# Shaping a minibinder against SarZ

This site on SarZ, an HTH-type transcriptional regulator, poses a problem of mixed chemistry. Nonpolar side chains lie among lysines, glutamates and an arginine, so a binder must cover oily surface while leaving nearby charges either paired or in water. Each outcome and structure here reflects a computed view of the interface, with nothing measured in a lab.

Target sequence: MTGNKEHLFLIFENLFKIKNECSSDILCGCGLPDITLKQIGYLKIIDRYGEITFSKLAEVTSNSKPTISEMINKFIQMECVYKKRSSEDGRVFHICLTEKGQTICRCEQKALFQLTEKMAYSLTEEELKVLVNILEKIK

Starting binder, 88 residues: SEVRRELKEFRKRIYKIIFGLLDEADDFSSFYTFIVFHLFDIATFLFPDLDRSDDEEDLEELLSEVRPLESIVDIVASDEFKSLFRKR

Structure prediction before any mutation:
């Protein structure tokens, strides 16, 4: 019986297509409609450290320092990061996210929340309870 | 330490695989990309502790969390799993 599985797959794909449209709208609103998933990934790493040196970012991501430097310069142009001099050593710079960079890092979570709001708006309270109960069987 | 060295090798391998999959994202369904990004979020939550802890027992505990993550990443990166989500 492949019909119900295939239909469920198509429904699920459509839900994630809607989520991606929400993500795209958020990124467009930040002025960065063309930011790549890989670029978002690097911003998320920087976010988790709070601030990070060029050397540590190169180590963590297994990239050369020139590669990191080029990437960071692009993030500065995009207004996603800024350099901050270390208070302990003026020759050392830390890479920090701007408010825009932080927004981009949370874009996926916000888009997923918007999807759940769209689903809840389309359902009655009873339908939503049944859906939640069914989905909780998936471990 | 040897645990820290092993964790750094796991970090290197896991990030290499995940970033490779993100480069291929256009070949796959939106759901596959979501799965990959979810694994990336777990990794970015776990791995900063590697650089913050000096306690060998904390690193052993971290290793016990990283090994299952690597196993899942290997499954998600496998040709068999990817074929389920490749665009038609």
């Amino acid at each position: 019986m492949t019909g119900n599985k295939e239909h469920l797959f198509l429904i699920f794909e459509n839900l994630f297509k809607i989520k991606n449209e929400c993500s795209s709208d958020i990124l467009c609103g930040c002025g960065l409609p063309d930011i790549t998933l890989k670029q978002i990934g690097y911003l998320k790493i920087i976010d988790r450290y709070g601030e990070i040196t060029f050397s540590k970012l190169a180590e963590v991501t297994s990239n050369s320092k020139p590669t990191i430097s080029e990437m960071i310069n692009k993030f500065i142009q995009m207004e996603c990061v800024y350099k901050k001099r270390s208070s302990e050593d003026g020759r050392v710079f830390h890479i920090c996210l701007t408010e825009k960079g932080q927004t981009i890092c949370r874009c996926e979570q916000k888009a997923l929340f918007q999807l759940t709001e769209k689903m809840a708006y389309s359902l009655t309270e009873e339908e939503l309870k049944v859906l939640v109960n069914i989905l909780e069987k998936i471990k | 330490s040897e645990v820290r060295r092993e964790l750094k090798e796991f970090r290197k391998r896991i990030y290499k695989i995940i970033f490779g999959l993100l480069d291929e994202a256009d070949d796959f369904s939106s759901f596959y990309t979501f799965i990959v990004f979810h694994l990336f979020d777990i990794a970015t939550f776990l791995f900063p502790d590697l650089d913050r802890s000096d306690d060998e027992e904390d690193l052993e505990e971290l290793l016990s969390e990283v090994r299952p993550l690597e196993s899942i990443v290997d499954i998600v990166a496998s040709d068999e799993f990817k074929s389920l989500f490749r665009k038609r």

Each candidate is built from and compared with the current lead, the best design so far. Residues belong to the binder unless marked as the target's.

## Candidate 1

Q: Do Ser30 to Ala, Phe31 to Leu and Phe45 to Gly improve affinity?

A: Yes, predicted affinity improves, and all three helix 2 mutations carry forward. Ala30 trades a hydrogen bond to target Asn20 for packing, while Leu31 keeps target Phe16 but leaves target Phe12. Gly45 nearly loses touch with target Arg48, which gains hydrogen bonds to Thr44 and the Asp41 backbone. Removing the ring may let that arginine settle, though no mutation is tested alone.

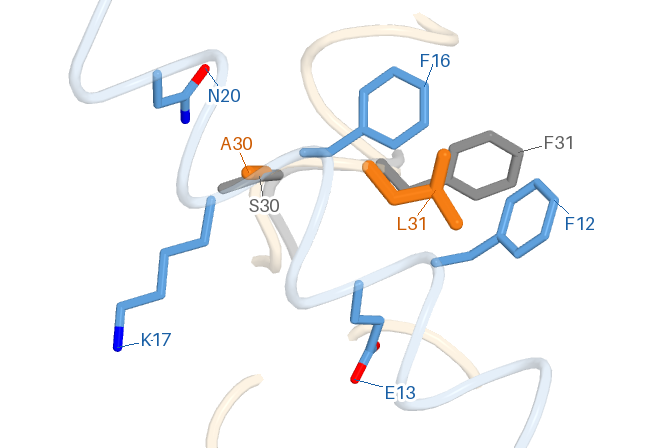
Ser30 to Ala and Phe31 to Leu near target Phe12, Phe16 and Asn20, with old side chains gray, new ones orange and target residues blue. Only one of the repeated predictions is pictured each time, with dashes for its possible hydrogen bonds; some don't hold up in repeat predictions, and the text doesn't count them.

## Candidate 2

Q: Is the variant with Lys12 to Thr, Leu31 to Tyr and Arg52 to Asp better, worse or tied?

A: Far worse, as predicted binding goes. Thr12 in helix 1 hydrogen-bonds to target Ser62, and Tyr31 still meets target Phe16. In helix 2, Asp52 loses the hydrogen bond to the backbone of target Arg48, and the other bonds to that arginine rearrange, a possible source of the drop.

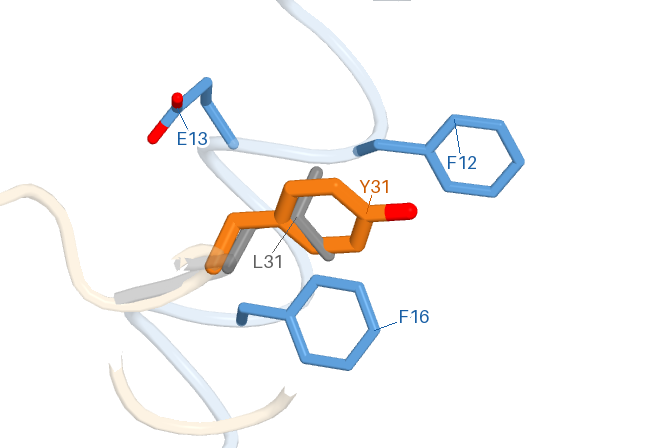
Leu31 to Tyr beside target Phe12, Glu13 and Phe16.

## Candidate 3

Q: Are Phe34 to Leu, Asp41 to Val and Pro48 to Leu neutral for binding?

A: No, they are predicted to be highly detrimental. Along helix 2, Leu34 loses hold of target Phe16, and uncharged Val41 cannot keep the salt bridge to target Lys44. Leu48 rests on target Tyr49 as proline does, making the other two mutations likelier causes.

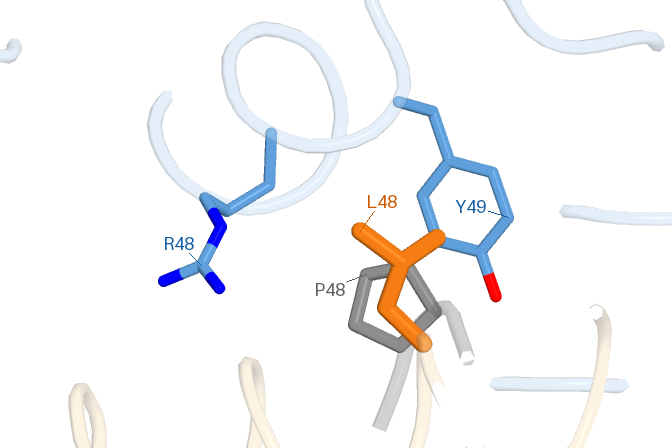
Pro48 to Leu beside target Arg48 and Tyr49.

## Candidate 4

Q: Do Phe37 to Gln and Pro48 to Ala strengthen the binder's hold?

A: Yes, modelled binding strengthens, and both mutations join the current lead. Phe37 in helix 2 lies against target Leu37, Ile40, Lys44 and Glu108, whereas Gln37 keeps only the glutamate. Ala48 merely grazes target Tyr49, and Asp51 no longer sits near the like charge of target Glu59. Reduced repulsion might help, but the contacts do not clearly explain the gain.

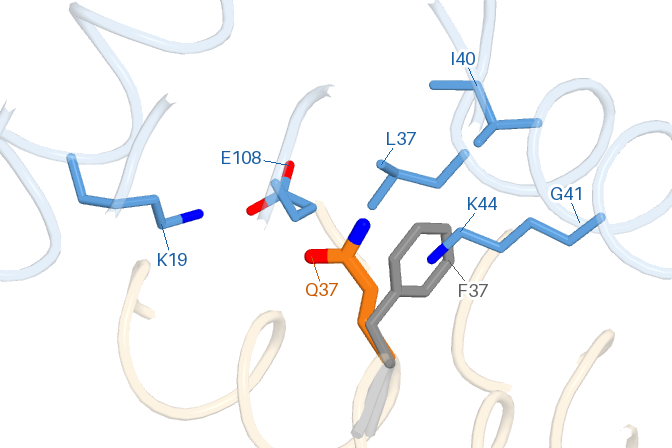
Phe37 to Gln among target Leu37, Ile40, Lys44 and Glu108.

## Candidate 5

Q: Do Gln37 to Tyr and Phe40 to Tyr leave binding better or worse than the current lead's?

A: Much worse, by prediction. Tyr37 leaves target Glu108 for target Leu37 and Lys44. Tyr40, also in helix 2, retains the packing on target Gly41, Lys44 and Ile45. Both tyrosines add hydrogen bonds to the target backbone, while Asp51 stops packing against target Lys56. These contacts leave so large a drop unexplained.

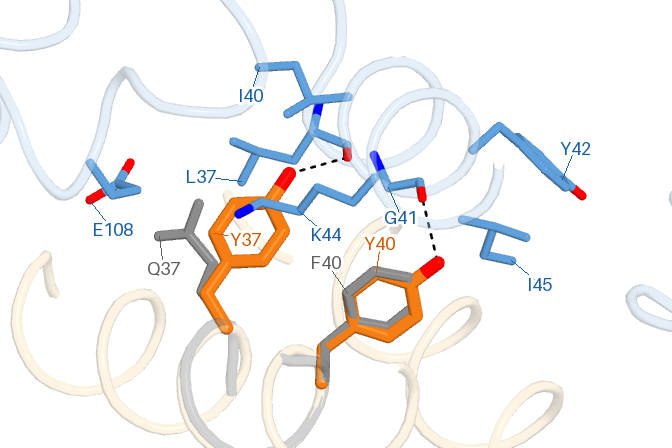
Gln37 to Tyr and Phe40 to Tyr near target Leu37, Gly41, Lys44 and Ile45.

## Candidate 6

Q: Which way does binding move with Arg11 to Phe, Ala25 to Phe and Ser29 to Tyr?

A: Sharply downward in the model. Phe25 in helix 1 gains packing on target Leu37, as does the loop's Tyr29 on target Phe9 and Glu13. However, Phe11 in helix 1 gives up a salt bridge to target Glu59 and contact with target Val60. The added aromatic surface may not repay those losses.

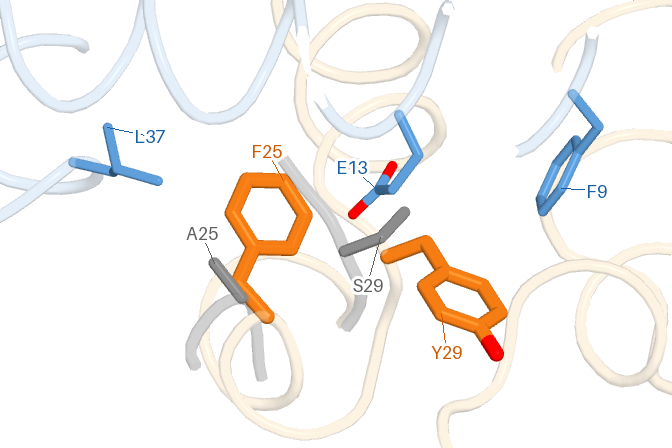
Ala25 to Phe and Ser29 to Tyr near target Phe9, Glu13 and Leu37.

## Candidate 7

Q: Could you say whether Ala30 to Pro and Phe40 to His improve affinity?

A: Predicted affinity is about steady, so the current lead stays. Pro30 adds contact with target Lys17. His40 hydrogen-bonds to the backbone of target Gly41 but leaves target Lys44 and Ile45, while Asp41 and Thr44 lose their hydrogen bonds to target Arg48. Gains and losses may cancel.

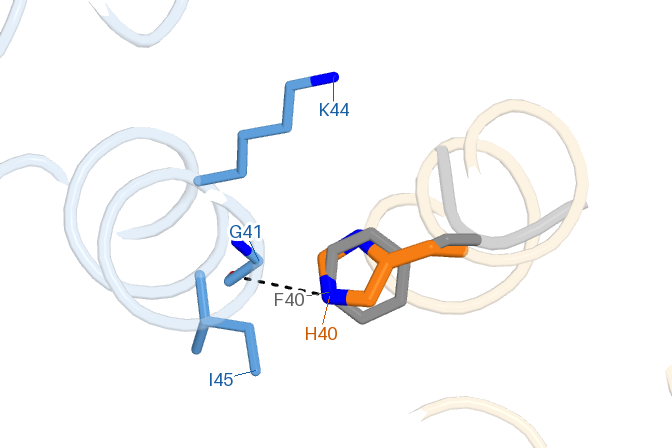
Phe40 to His beside target Gly41, Lys44 and Ile45.

## Candidate 8

Q: Better, worse or tie for Tyr15 to Trp, Gln37 to Arg and Thr44 to Gln?

A: The prediction is worse. Trp15 in helix 1 keeps contact with target Ile45. Arg37 forms a salt bridge with target Glu108 but approaches the positive target Lys19. Gln44 in helix 2 abandons target Arg48 for the backbone of target Lys44. Either repulsion or the loosened grip on the arginine could contribute.

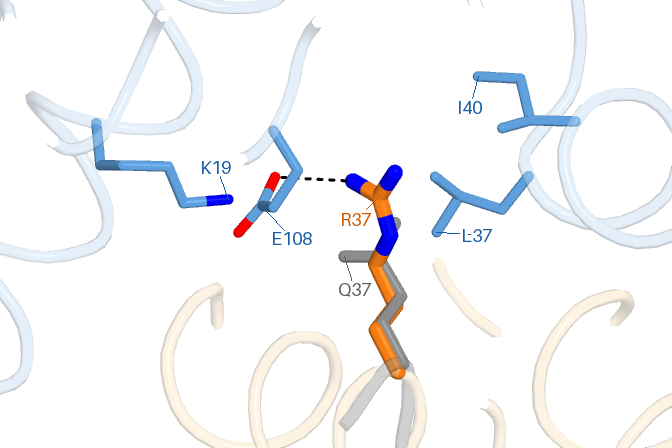
Gln37 to Arg near target Lys19, Leu37 and Glu108.

## Candidate 9

Q: Is combining Leu22 to Val, Leu31 to Phe and Phe40 to Leu a neutral change?

A: No, it is computed to be detrimental. Val22 in helix 1 keeps target Leu37 and adds target Lys38, and Phe31 stays on target Phe16. Leu40 retains target Gly41 but loses target Lys44 and Ile45, suggesting that a flat ring covers this stretch of helix better.

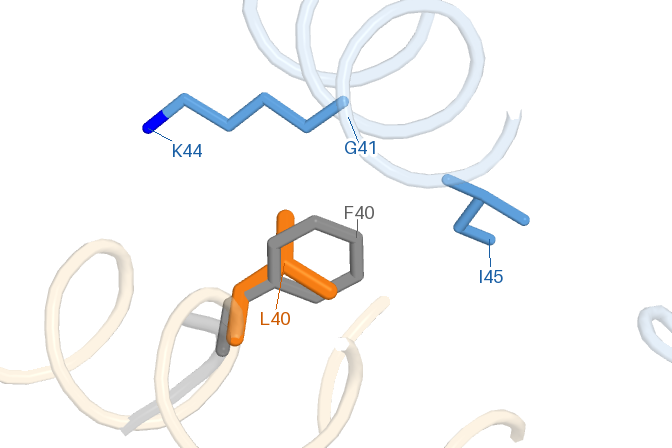
Phe40 to Leu beside target Gly41, Lys44 and Ile45.

## Candidate 10

Q: Do Phe19 to Arg and Asp51 to Gly tighten the hold on SarZ?

A: No, expected binding is far weaker. Phe19 in helix 1 spans target Lys38, Gly41, Tyr42 and Ile45; Arg19 keeps only the lysine and reaches the backbone of target Thr61. In helix 2, Gly51 forfeits a hydrogen bond to target Tyr49 and a salt bridge to target Lys56. Both the nonpolar and polar losses plausibly matter.

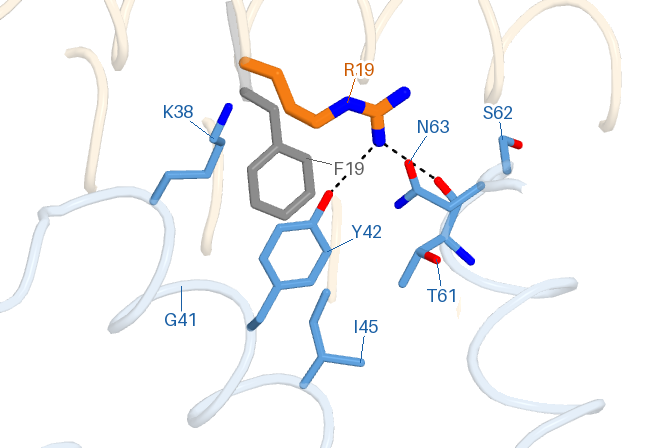
Phe19 to Arg near target Lys38, Tyr42, Ile45 and Thr61.

## Candidate 11

Q: With Phe19 to Leu, Leu31 to Pro and Phe40 to Tyr, is binding better or worse than the current lead's?

A: Predicted binding is far worse. Leu19 no longer reaches target Gly41 or Ile45. Pro31 still touches target Phe16, and Tyr40 again bonds to the backbone of target Gly41. Lost coverage at position 19 is a plausible cause, although the proline or the added hydroxyl could also cost something.

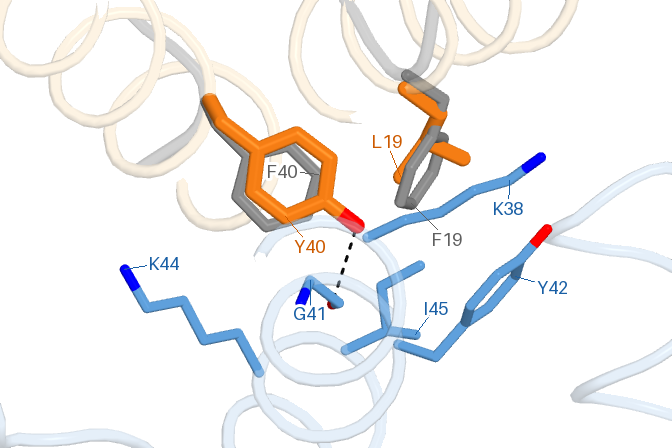
Phe19 to Leu and Phe40 to Tyr around target Gly41, Tyr42 and Ile45.

## Candidate 12

Q: In which direction do Phe19 to His, Asp23 to Gln and Asp41 to Glu shift binding?

A: Steeply downward, the model indicates. His19 loses target Gly41 and Ile45, and Gln23 in helix 1 gives up the salt bridge to target Lys38. Glu41 pairs with target Arg48 as well as target Lys44, apparently too little to compensate.

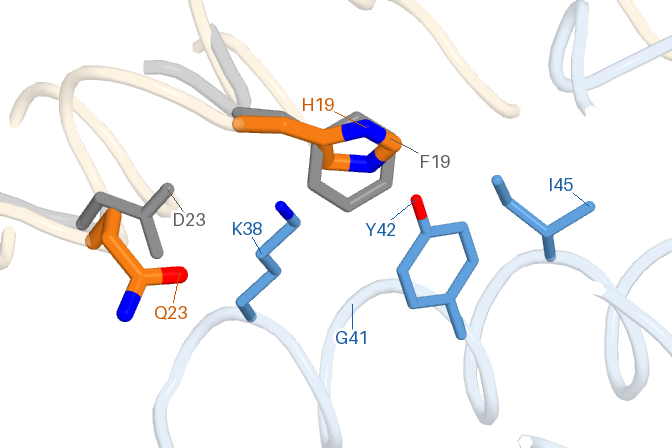
Phe19 to His and Asp23 to Gln near target Lys38, Gly41, Tyr42 and Ile45.

## Candidate 13

Q: Would Phe19 to Tyr and Phe85 to Arg improve affinity?

A: No, computed affinity drops greatly. Tyrosine adds only a hydroxyl, yet Tyr19 also loses target Gly41 and Ile45. Arg85 in helix 4 loses the ring's contact with target Phe9. Both sites may prefer a nonpolar ring, but their effects cannot be separated.

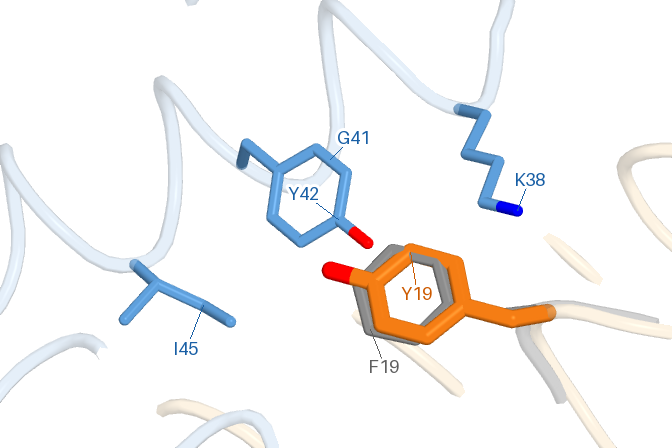
Phe19 to Tyr beside target Lys38, Gly41, Tyr42 and Ile45.

## Candidate 14

Q: Do Ser29 to His and Gln37 to Arg rate as better, worse or a tie?

A: Worse in the prediction. Ser29 only brushes target Glu13, whereas His29 packs against it and forms a hydrogen bond. Arg37 again pairs with target Glu108, now near target Lys19 and Lys44, whose positive charges may offset that attraction.

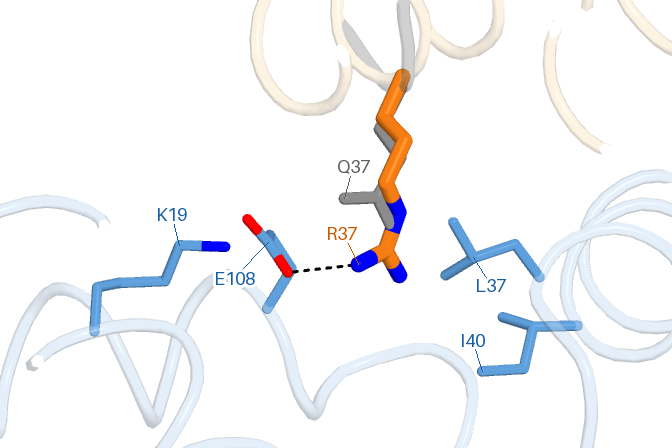
Gln37 to Arg with target Lys19, Leu37, Ile40 and Glu108.

## Candidate 15

Q: Are Ala30 to Leu and Asp51 to Ser neutral together?

A: No, they harm modelled binding. Leu30 keeps alanine's partners, target Phe16 and Asn20. Ser51 preserves the hydrogen bond to target Tyr49 but has no charge to pair with target Lys56. That loss may explain the decline, along with lost hydrogen bonds from Asp41 and Thr44 to target Arg48.

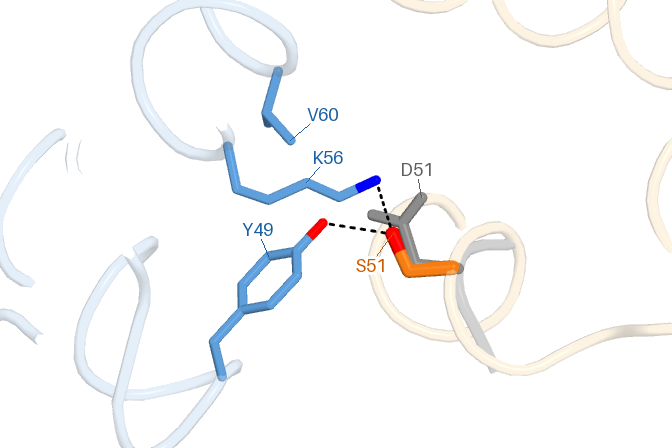
Asp51 to Ser near target Tyr49, Lys56 and Val60.

## Candidate 16

Q: Do Tyr15 to Val, Leu31 to Asn and Gln37 to His strengthen binding?

A: No, it is predicted to weaken greatly. Val15 contacts target Thr61 instead of target Ile45, and Asn31 sets a polar amide against target Phe16. His37 exchanges target Glu108 for target Leu37, Ile40 and Lys44. Phe19, Ala30 and Phe34 also lose nonpolar contacts, suggesting a wider disturbance of the fit.

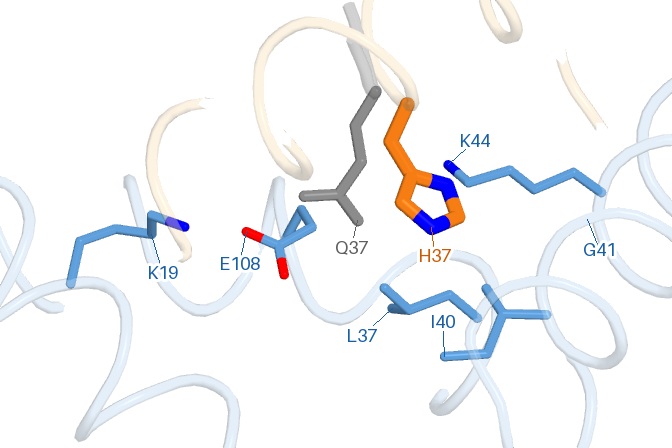
Gln37 to His among target Leu37, Ile40, Lys44 and Glu108.

## The resulting design

Candidate 4 is the overall best, carrying Ser30 to Ala, Phe31 to Leu, Phe37 to Gln, Phe45 to Gly and Pro48 to Ala. It is predicted to bind far better than the start, with a confidently modelled interface.

Final sequence: SEVRRELKEFRKRIYKIIFGLLDEADDFSALYTFIVQHLFDIATGLFADLDRSDDEEDLEELLSEVRPLESIVDIVASDEFKSLFRKR

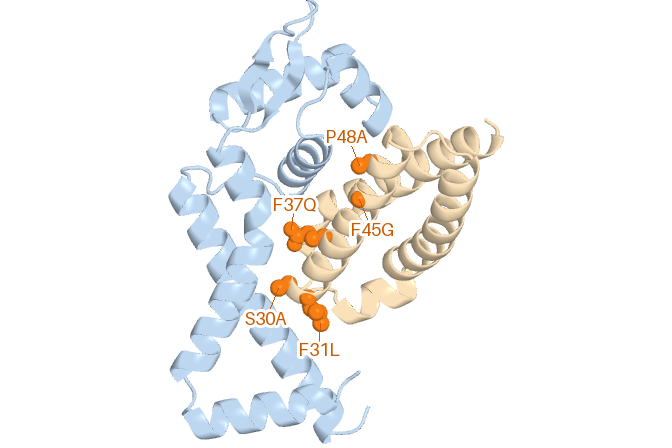
The final complex, with the target pale blue, the binder pale orange and side chains that differ from the start as orange spheres.

## What SarZ wants from a binder

Because the mutations come in groups, preferences at single positions are inferences. The predictions favor a nonpolar center, with Phe19 and Phe40 covering target Gly41 and Ile45 and Tyr15 alongside. Every candidate replacing Phe19 fares far worse, while at position 40 only the histidine candidate holds level. Ala30, Leu31 and Phe34 cover target Phe16, and Phe85 meets target Phe9.

Around these patches, the predictions favor complementary charges: Arg11 for target Glu59, and Asp23, Asp41 and Asp51 for target Lys38, Lys44 and Lys56, respectively. They also favor hydrogen bonds from Thr44 and Arg52 to target Arg48, small residues at positions 45 and 48, and neutral glutamine at 37. They argue against arginine at 37, tyrosine at 40, and trading established salt bridges for extra contacts elsewhere.